# Fitting a Minibinder to the Repressor YvoA

The surface covered in this example lies on YvoA, a helix-turn-helix transcriptional repressor from Eubacteriales. It spans helices and neighboring loops, where leucine, phenylalanine and proline side chains sit among charged and polar ones.

Target sequence: MIILDYQDRRPIYEQITEKFRTLIYQGALPAGSRLPSVRQLAMELSINPNTIQRAYMTLEQEGLIYPVKGKGNFVAETQQIQEKSKEDFRKEFLELVRRGINTGMTEEELMTLVQKGYEEEQR

Starting binder, 80 residues: SSSVLARLIIFYLKNPGTVDKDELIKILKEGESGPFGKLAKKELKELKKEKSQKNINKLLLKFIKEFAEAEEEEEEEEEN

Folding the sequences together gives this model.
């Protein structure tokens, strides 16, 4: 019932938060877009409304959405979101590369993994 | 009643890996009788032509964006 991804052991609210971040960062939910209501999501996903509320509060604290009383939650208009998302990714990726080097992976092996990742997204 | 946009977002949340093309077709077909029926018909034609699962995943994101833009435009007209 609460099964968004069997292999993902994170709390459900984190999974929901991540999926909305992806929609917003990829531009599928542009600024001004209305999110589904907490009640509707809770009903359709069979999840406690407090879990949806927590996910939406997290998105709001990150500056990704804003509430409008009586109308719901909307995607925020901020160019800084994309810049911060890229900077956070860059930082994490470089740390992963450092761990790969320490494990004995070569530059060529790491570049091949990057290329494989792009190929999988395009198939 | 749920909007097509809300249904598409919920569908995305439930299906993070492989998008069920037939279920997506159903959502769009039901949307043909709604306030954005022309958009739903256009997207349904586009979806039926696509056979690559990876491209179907990309289409889902595109459809979400197109309905989100359509709802925003209608809300602006109501503010008149």
């Amino acid at each position: 019932m609460i099964i968004l991804d069997y292999q993902d052991r994170r709390p459900i609210y984190e999974q929901i938060t991540e999926k909305f971040r992806t929609l917003i960062y990829q531009g599928a939910l542009p600024a001004g877009s209305r999110l589904p209501s907490v009640r509707q999501l809770a009903m359709e996903l069979s999840i406690n409304p407090n879990t949806i509320q927590r996910a939406y509060m997290t998105l709001e604290q990150e500056g990704l959405i804003y509430p409008v009383k009586g109308k719901g939650n909307f995607v925020a208009e901020t160019q800084q979101i994309q810049e911060k998302s890229k900077e956070d990714f860059r930082k994490e990726f470089l740390e992963l590369v450092r761990r790969g080097i320490n494990t004995g992976m070569t530059e060529e092996e790491l570049m091949t993994l990057v290329q494989k990742g792009y190929e999988e997204e395009q198939r | 009643s749920s909007s097509v946009l809300a249904r598409l977002i919920i569908f995305y949340l439930k299906n993070p890996g492989t998008v069920d093309k037939d279920e997506l077709i159903k959502i769009l077909k039901e949307g043909e009788s709604g306030p954005f029926g022309k958009l739903a018909k256009k997207e349904l034609k586009e979806l039926k032509k696509e056979k690559s699962q990876k491209n179907i995943n990309k289409l889902l994101l595109k459809f979400i964006k197109e309905f989100a833009e359509a709802e925003e435009e209608e809300e602006e007209e109501e503010e008149n």

All structures and binding outcomes here come from computed models of the complex, not from measurement. Each round makes one or more swaps in the parent, the best design so far, and is judged against it.

## Along binder helix 4

Round 1 makes Leu61Thr, which is predicted to be inconsequential for binding. Leucine rests against target Ala28, whereas threonine only grazes it, along with target Leu23 and Gln26. Elsewhere, binder Ala68 gains contact with target Pro30, and binder Glu79 loses its salt bridge to target Lys71. The parent stays.

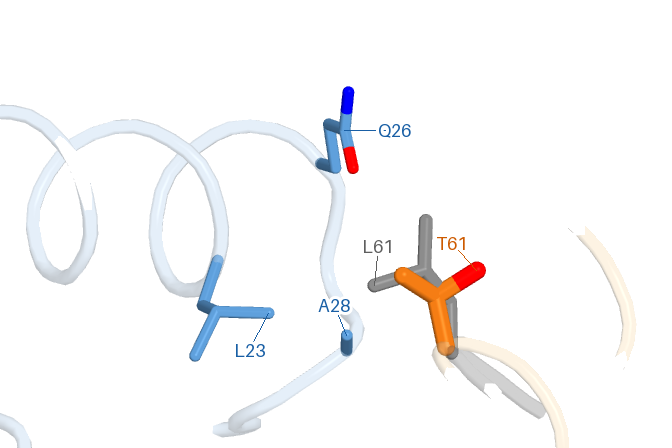
Leu61Thr beside target Leu23, Gln26 and Ala28, with the old side chain gray, the new one orange and target residues blue. In every panel, a dashed line is a polar contact in that particular model; the text goes by what most predictions agree on, which may be fewer bonds.

In round 2, adding Lys58Ala should make no difference to predicted binding. Neither side chain keeps in contact with the target, and the swap is set aside.

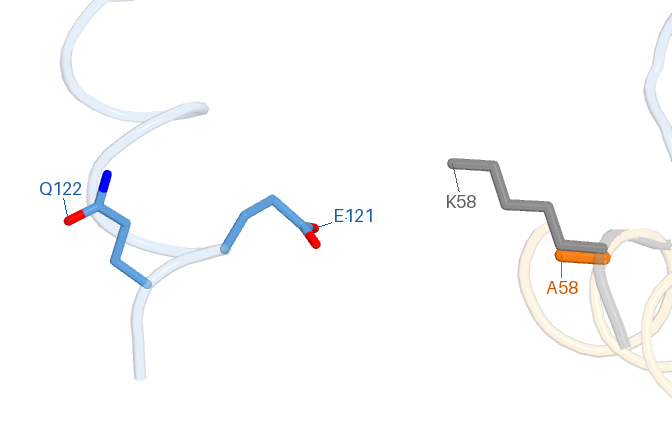
Lys58Ala with target Glu121 and Gln122.

Round 3's Lys54Asn variant binds about as favorably as the parent in the modelled complex. Neither residue engages the target. The salt bridge from binder Glu79 again disappears, suggesting that it contributes little. Lys54 stays.

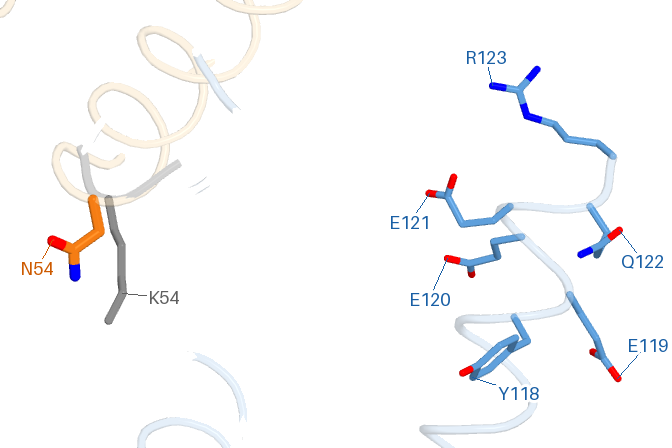
Lys54Asn with target Tyr118 through Arg123.

## The binder's N-terminus and the patch around target Leu29

Round 4 makes Ser2Met, which is predicted to benefit binding. Serine, in the binder's opening loop, hydrogen-bonds to target Gln40; methionine instead lies against target Gln40 and Glu44. These polar residues have hydrocarbon stems, which a long, flexible nonpolar side chain can plausibly cover. This variant becomes the parent.

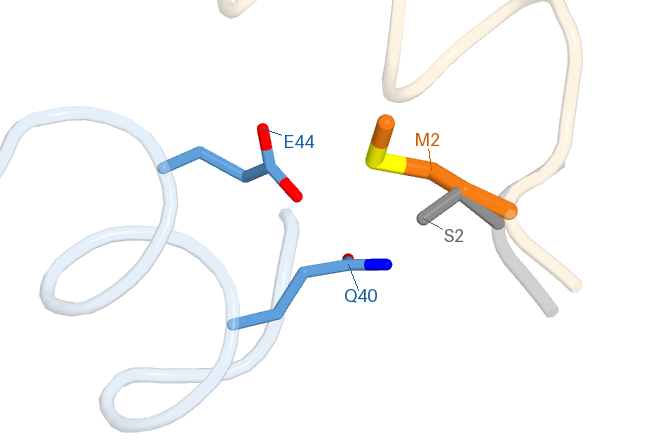
Ser2Met with target Gln40 and Glu44.

In round 5, adding Ala68Met is expected to make binding much weaker. On helix 4, alanine skims target Ala28, Leu29, Pro30 and Ser33, while methionine presses against Pro30 and Ser33. New contacts appear elsewhere, but binder Ile9 and Ile64 both lose target Leu29, and binder Met2 loses target Gln40. The extra bulk probably shifts the binder away from its hydrophobic seat. Ala68 stays.

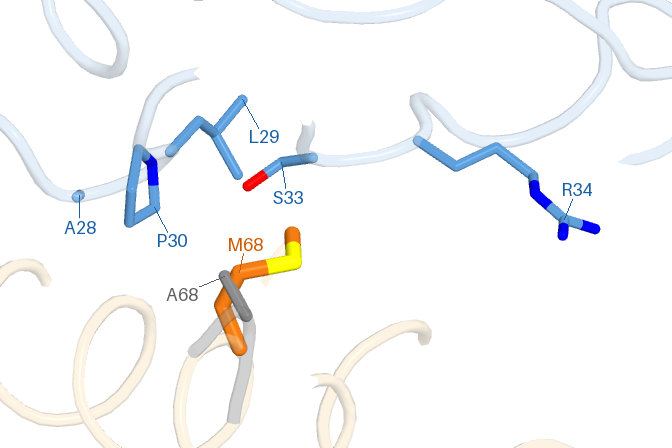
Ala68Met with target Ala28, Leu29, Pro30, Ser33 and Arg34.

Round 6's variant, with Met2Asp, Asn57Glu and Leu61Glu, binds far less favorably than the parent in the model. Asp2 gives up methionine's contacts with target Gln40 and Glu44, although binder Ile10 picks up Gln40. Position 57 remains out of contact, and Glu61 only brushes target Gln26 and Ala28. Lost nonpolar packing and repulsion from target Glu44 may both contribute, but the effects cannot be separated. None is kept.

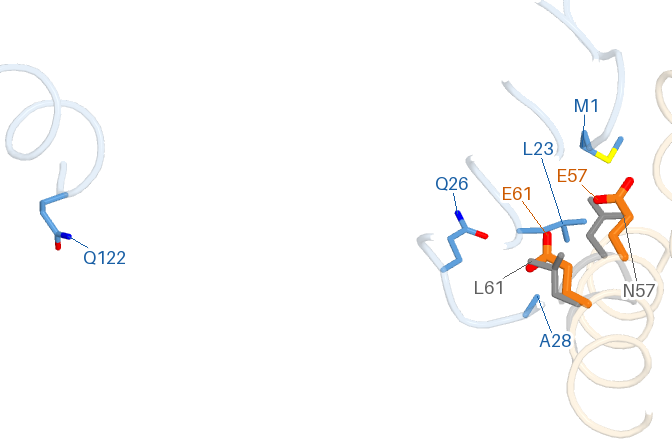
Leu61Glu and Asn57Glu with target Met1, Leu23, Gln26, Ala28 and Gln122.

Round 7 makes Ile9Met, which is predicted to harm binding. Isoleucine on helix 1 nestles against target Phe20, Leu29 and Pro36; methionine loses Phe20, and hydrogen bonds gained elsewhere do not compensate. Both side chains are hydrophobic, so isoleucine's branched shape seems to matter. Ile9 stays.

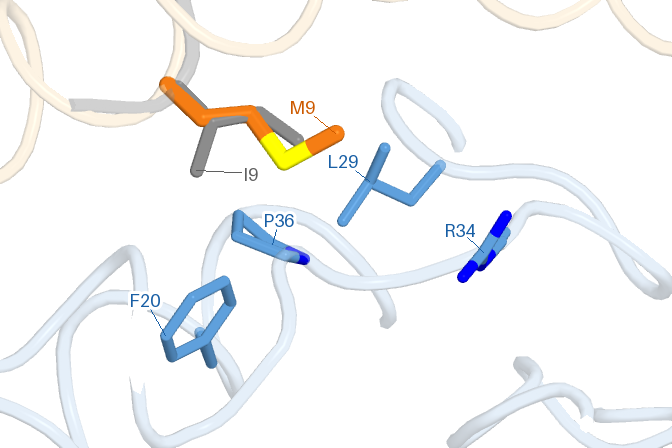
Ile9Met with target Phe20, Leu29, Arg34 and Pro36.

In round 8, adding Tyr12Leu, Gly17Gln and Ala68Ile is expected to weaken binding greatly. In the parent, Tyr12 on helix 1 lies against target Lys19 and Leu23, loop residue Gly17 grazes target Arg123, and Ala68 skims the loop around target Pro30. The variant cannot be placed reliably, so its contacts are unknown. Crowding at position 68 would agree with round 5, though losing the aromatic ring may also matter. The parent stays.

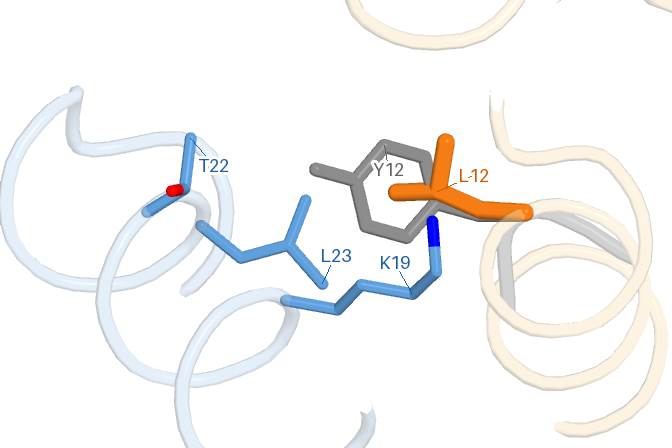
Tyr12Leu with target Lys19, Thr22 and Leu23.

## The rim and outlying positions

Round 9 makes Glu72Ile, a swap computed to be beneficial. Glutamate on helix 4 meets target Gly32, and isoleucine extends the contact to target Ser33. These small loop residues offer no positive charge to pair with, so a nonpolar side chain may cover them more easily than a carboxylate that must shed water. This variant becomes the parent.

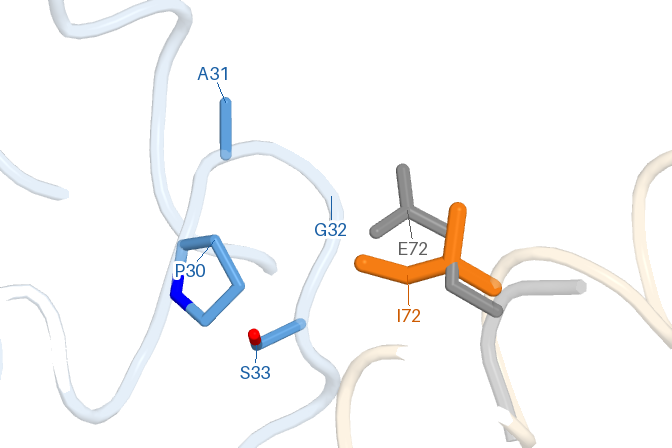
Glu72Ile with target Pro30, Ala31, Gly32 and Ser33.

In round 10, adding Ala6Ser should leave predicted binding about the same. Either small residue on helix 1 touches target Pro36 only lightly, and the hydroxyl finds no target partner. Ala6 stays.

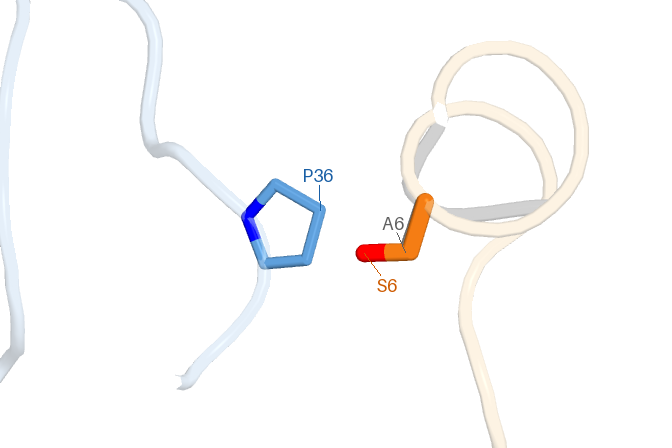
Ala6Ser with target Pro36.

Round 11's Lys48Glu variant is modelled to bind about as favorably as the parent. This helix 3 position makes no lasting target contact with either charge, and the swap is dropped.

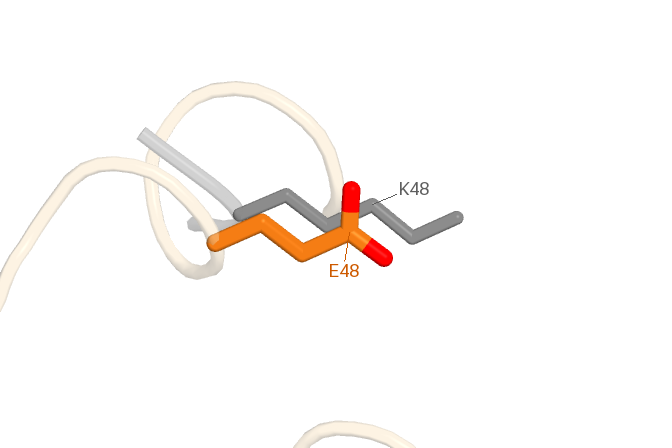
Lys48Glu, with no target residue near enough to draw.

## The target-facing sides of binder helices 1 and 4

Round 12 combines Pro16Asn, Phe63Tyr and Ile64Met, which together are predicted to benefit binding. Loop residue 16 gains a glancing contact with target Leu4, while position 63 stays off the target. At position 64, isoleucine contacts target Ala28 and Leu29; methionine keeps Leu29 and trades Ala28 for target Leu23. Bridging the leucines is a plausible gain, but no variant isolates it. All three swaps pass into the parent.

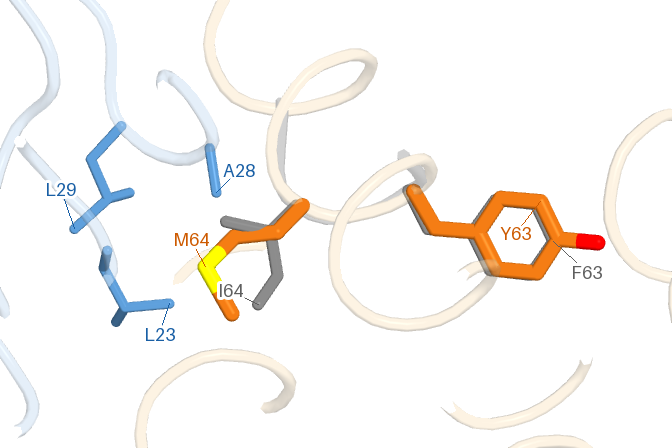
Ile64Met and Phe63Tyr with target Leu23, Ala28 and Leu29.

In round 13, adding Glu75Ala is expected to leave binding essentially unchanged. It removes a salt bridge from helix 4 to target Arg34. Ion pairs near water often earn little more than they cost in desolvation, which may apply here. The parent keeps Glu75.

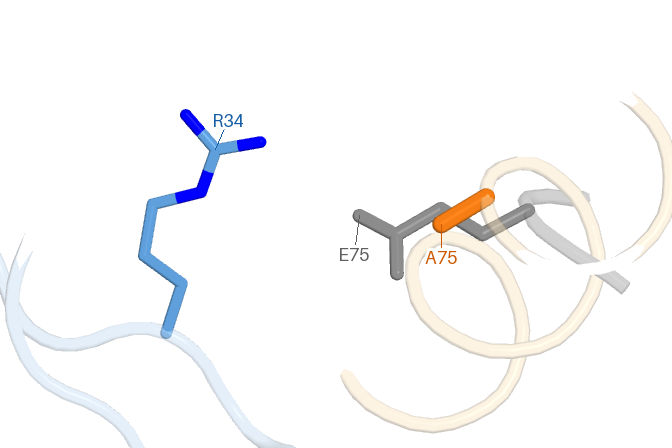
Glu75Ala with target Arg34.

Round 14's Leu13Lys variant is computed to bind far less favorably than the parent. Leucine on helix 1 sits among target Lys19, Phe20, Leu41 and Leu45; with lysine, no dependable arrangement of the complex emerges. Burying a positive charge in this largely hydrophobic pocket, beside another lysine, is the likely cost. Leu13 stays.

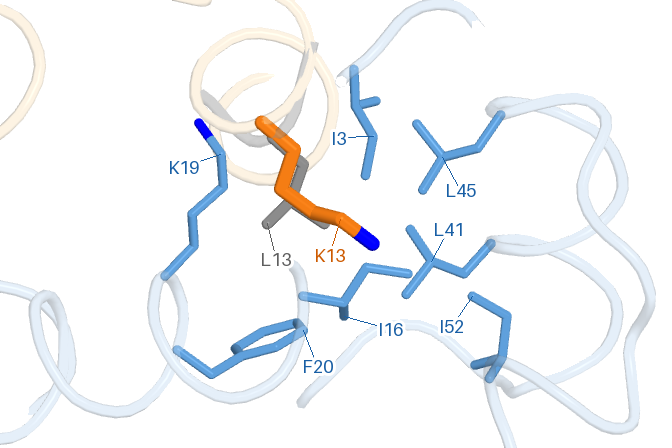
Leu13Lys overlaid on the parent's pose, with target residues including Lys19, Phe20, Leu41 and Leu45.

Round 15 combines Ile10Val, Asn15Ser and Lys65Arg, with no clear predicted consequence for binding. Shortening residue 10 preserves contact with target Glu44 but loses target Leu41. Residues 15 and 65 keep their backbone hydrogen bonds to target Lys19 and Ala28, respectively. Arg65 also bonds to the backbone of target Gly27 and leans on target Pro30, while binder Ala6 settles against target Pro36. Gains and losses may cancel, or all may be small. The parent stays.

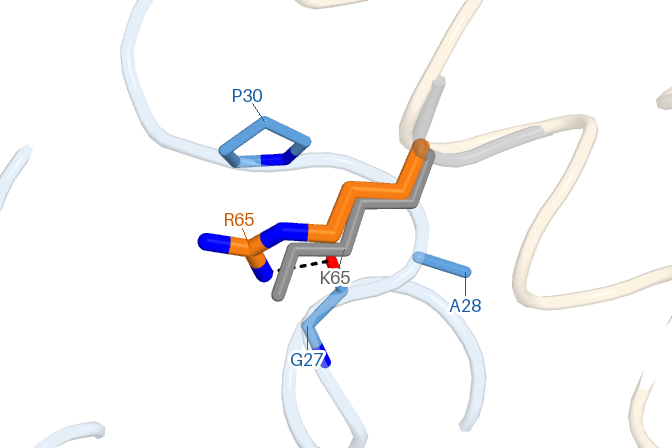
Lys65Arg with target Gly27, Ala28 and Pro30.

In round 16, adding Ile9Tyr, Tyr12Gln and Lys65Thr should make predicted binding much weaker. Tyr9 keeps isoleucine's partners and adds target Arg34 and Leu35, hydrogen-bonding to the Arg34 backbone. However, Gln12 keeps target Leu23 but loses target Lys19, and Thr65 hydrogen-bonds to target Ala28 without lysine's packing or backbone-to-backbone pairing. Binder Met64 also leaves target Leu29. No single swap can be blamed, but a residue can evidently gain contacts while the overall fit suffers. None is kept.

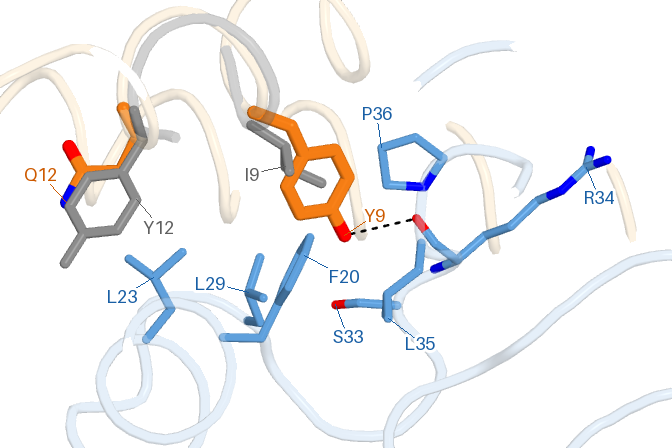
Ile9Tyr and Tyr12Gln with target Phe20, Leu23, Leu29 and Ser33 through Pro36.

Round 17's variant, with Ile10His, Tyr12Asp and Leu13Val, binds far less favorably than the parent in the model. His10 adds target Pro36 and Gln40 to isoleucine's contacts. Asp12 replaces aromatic packing with a salt bridge to target Lys19, and Val13 gains target Leu4 but loses target Leu41. Binder Asn15 loses its hydrogen bond to target Lys19, and binder Met64 loses target Leu29. The new ion pair appears unable to offset the disturbed packing. The parent stays.

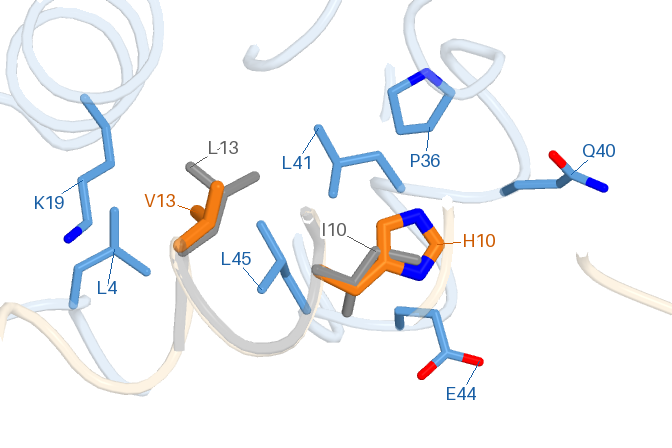
Leu13Val and Ile10His with target residues including Lys19, Pro36, Leu41, Glu44 and Leu45.

Round 18 combines Leu5Glu, Leu13Gln and Lys14Met, which are predicted to be very harmful to binding. In the parent, Leu5 brushes target Leu29 and Arg34, Leu13 occupies its pocket, and Lys14 rests on target Leu45. The variant yields no trustworthy placement. A polar residue at position 13 is a likely cause, given round 14, although the other swaps may contribute. None is kept.

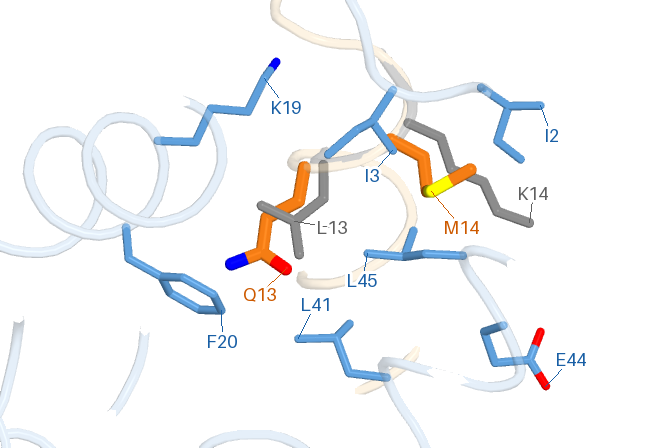
Leu13Gln and Lys14Met overlaid on the parent's pose, with target residues including Lys19, Phe20, Leu41 and Leu45.

## The whole interface

The best design is the parent established in round 12. It carries Ser2Met, Pro16Asn, Phe63Tyr, Ile64Met and Glu72Ile, has a confidently modelled interface, and is predicted to bind far better than the start.

Final binder: SMSVLARLIIFYLKNNGTVDKDELIKILKEGESGPFGKLAKKELKELKKEKSQKNINKLLLKYMKEFAEAEIEEEEEEEN

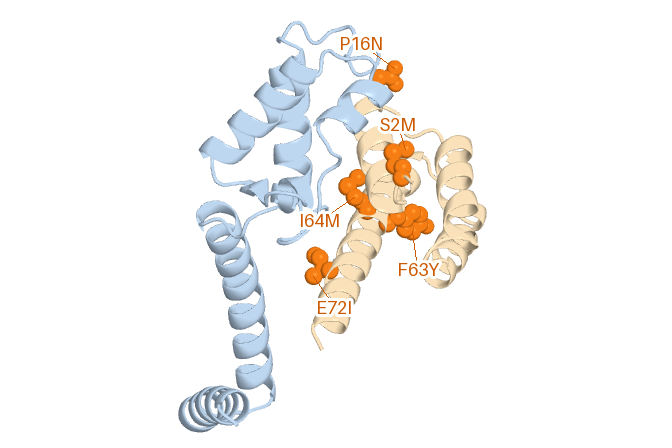
The final complex, with the target pale blue, the binder pale orange and side chains that differ from the start as orange spheres.

The predictions favor a hydrophobic face on binder helix 1: branched Ile9 against target Phe20, Leu29 and Pro36, and Leu13 among target Phe20, Leu41 and Leu45. Binder Tyr12 covers target Lys19 and Leu23 and seems worth keeping, although it is only ever replaced alongside other swaps. On helix 4, they favor a nonpolar residue 64 that reaches target Leu29, lysine or arginine at 65 with its backbone paired to target Ala28, and a small residue at 68. At the edges, nonpolar binder Met2 and Ile72 each improve predicted binding.

The models disfavor charge at binder position 13, a change of shape at 9 and bulk at 68. They give little weight to peripheral salt bridges, so new polar contacts are best not bought at the expense of packing around target Phe20 and Leu29.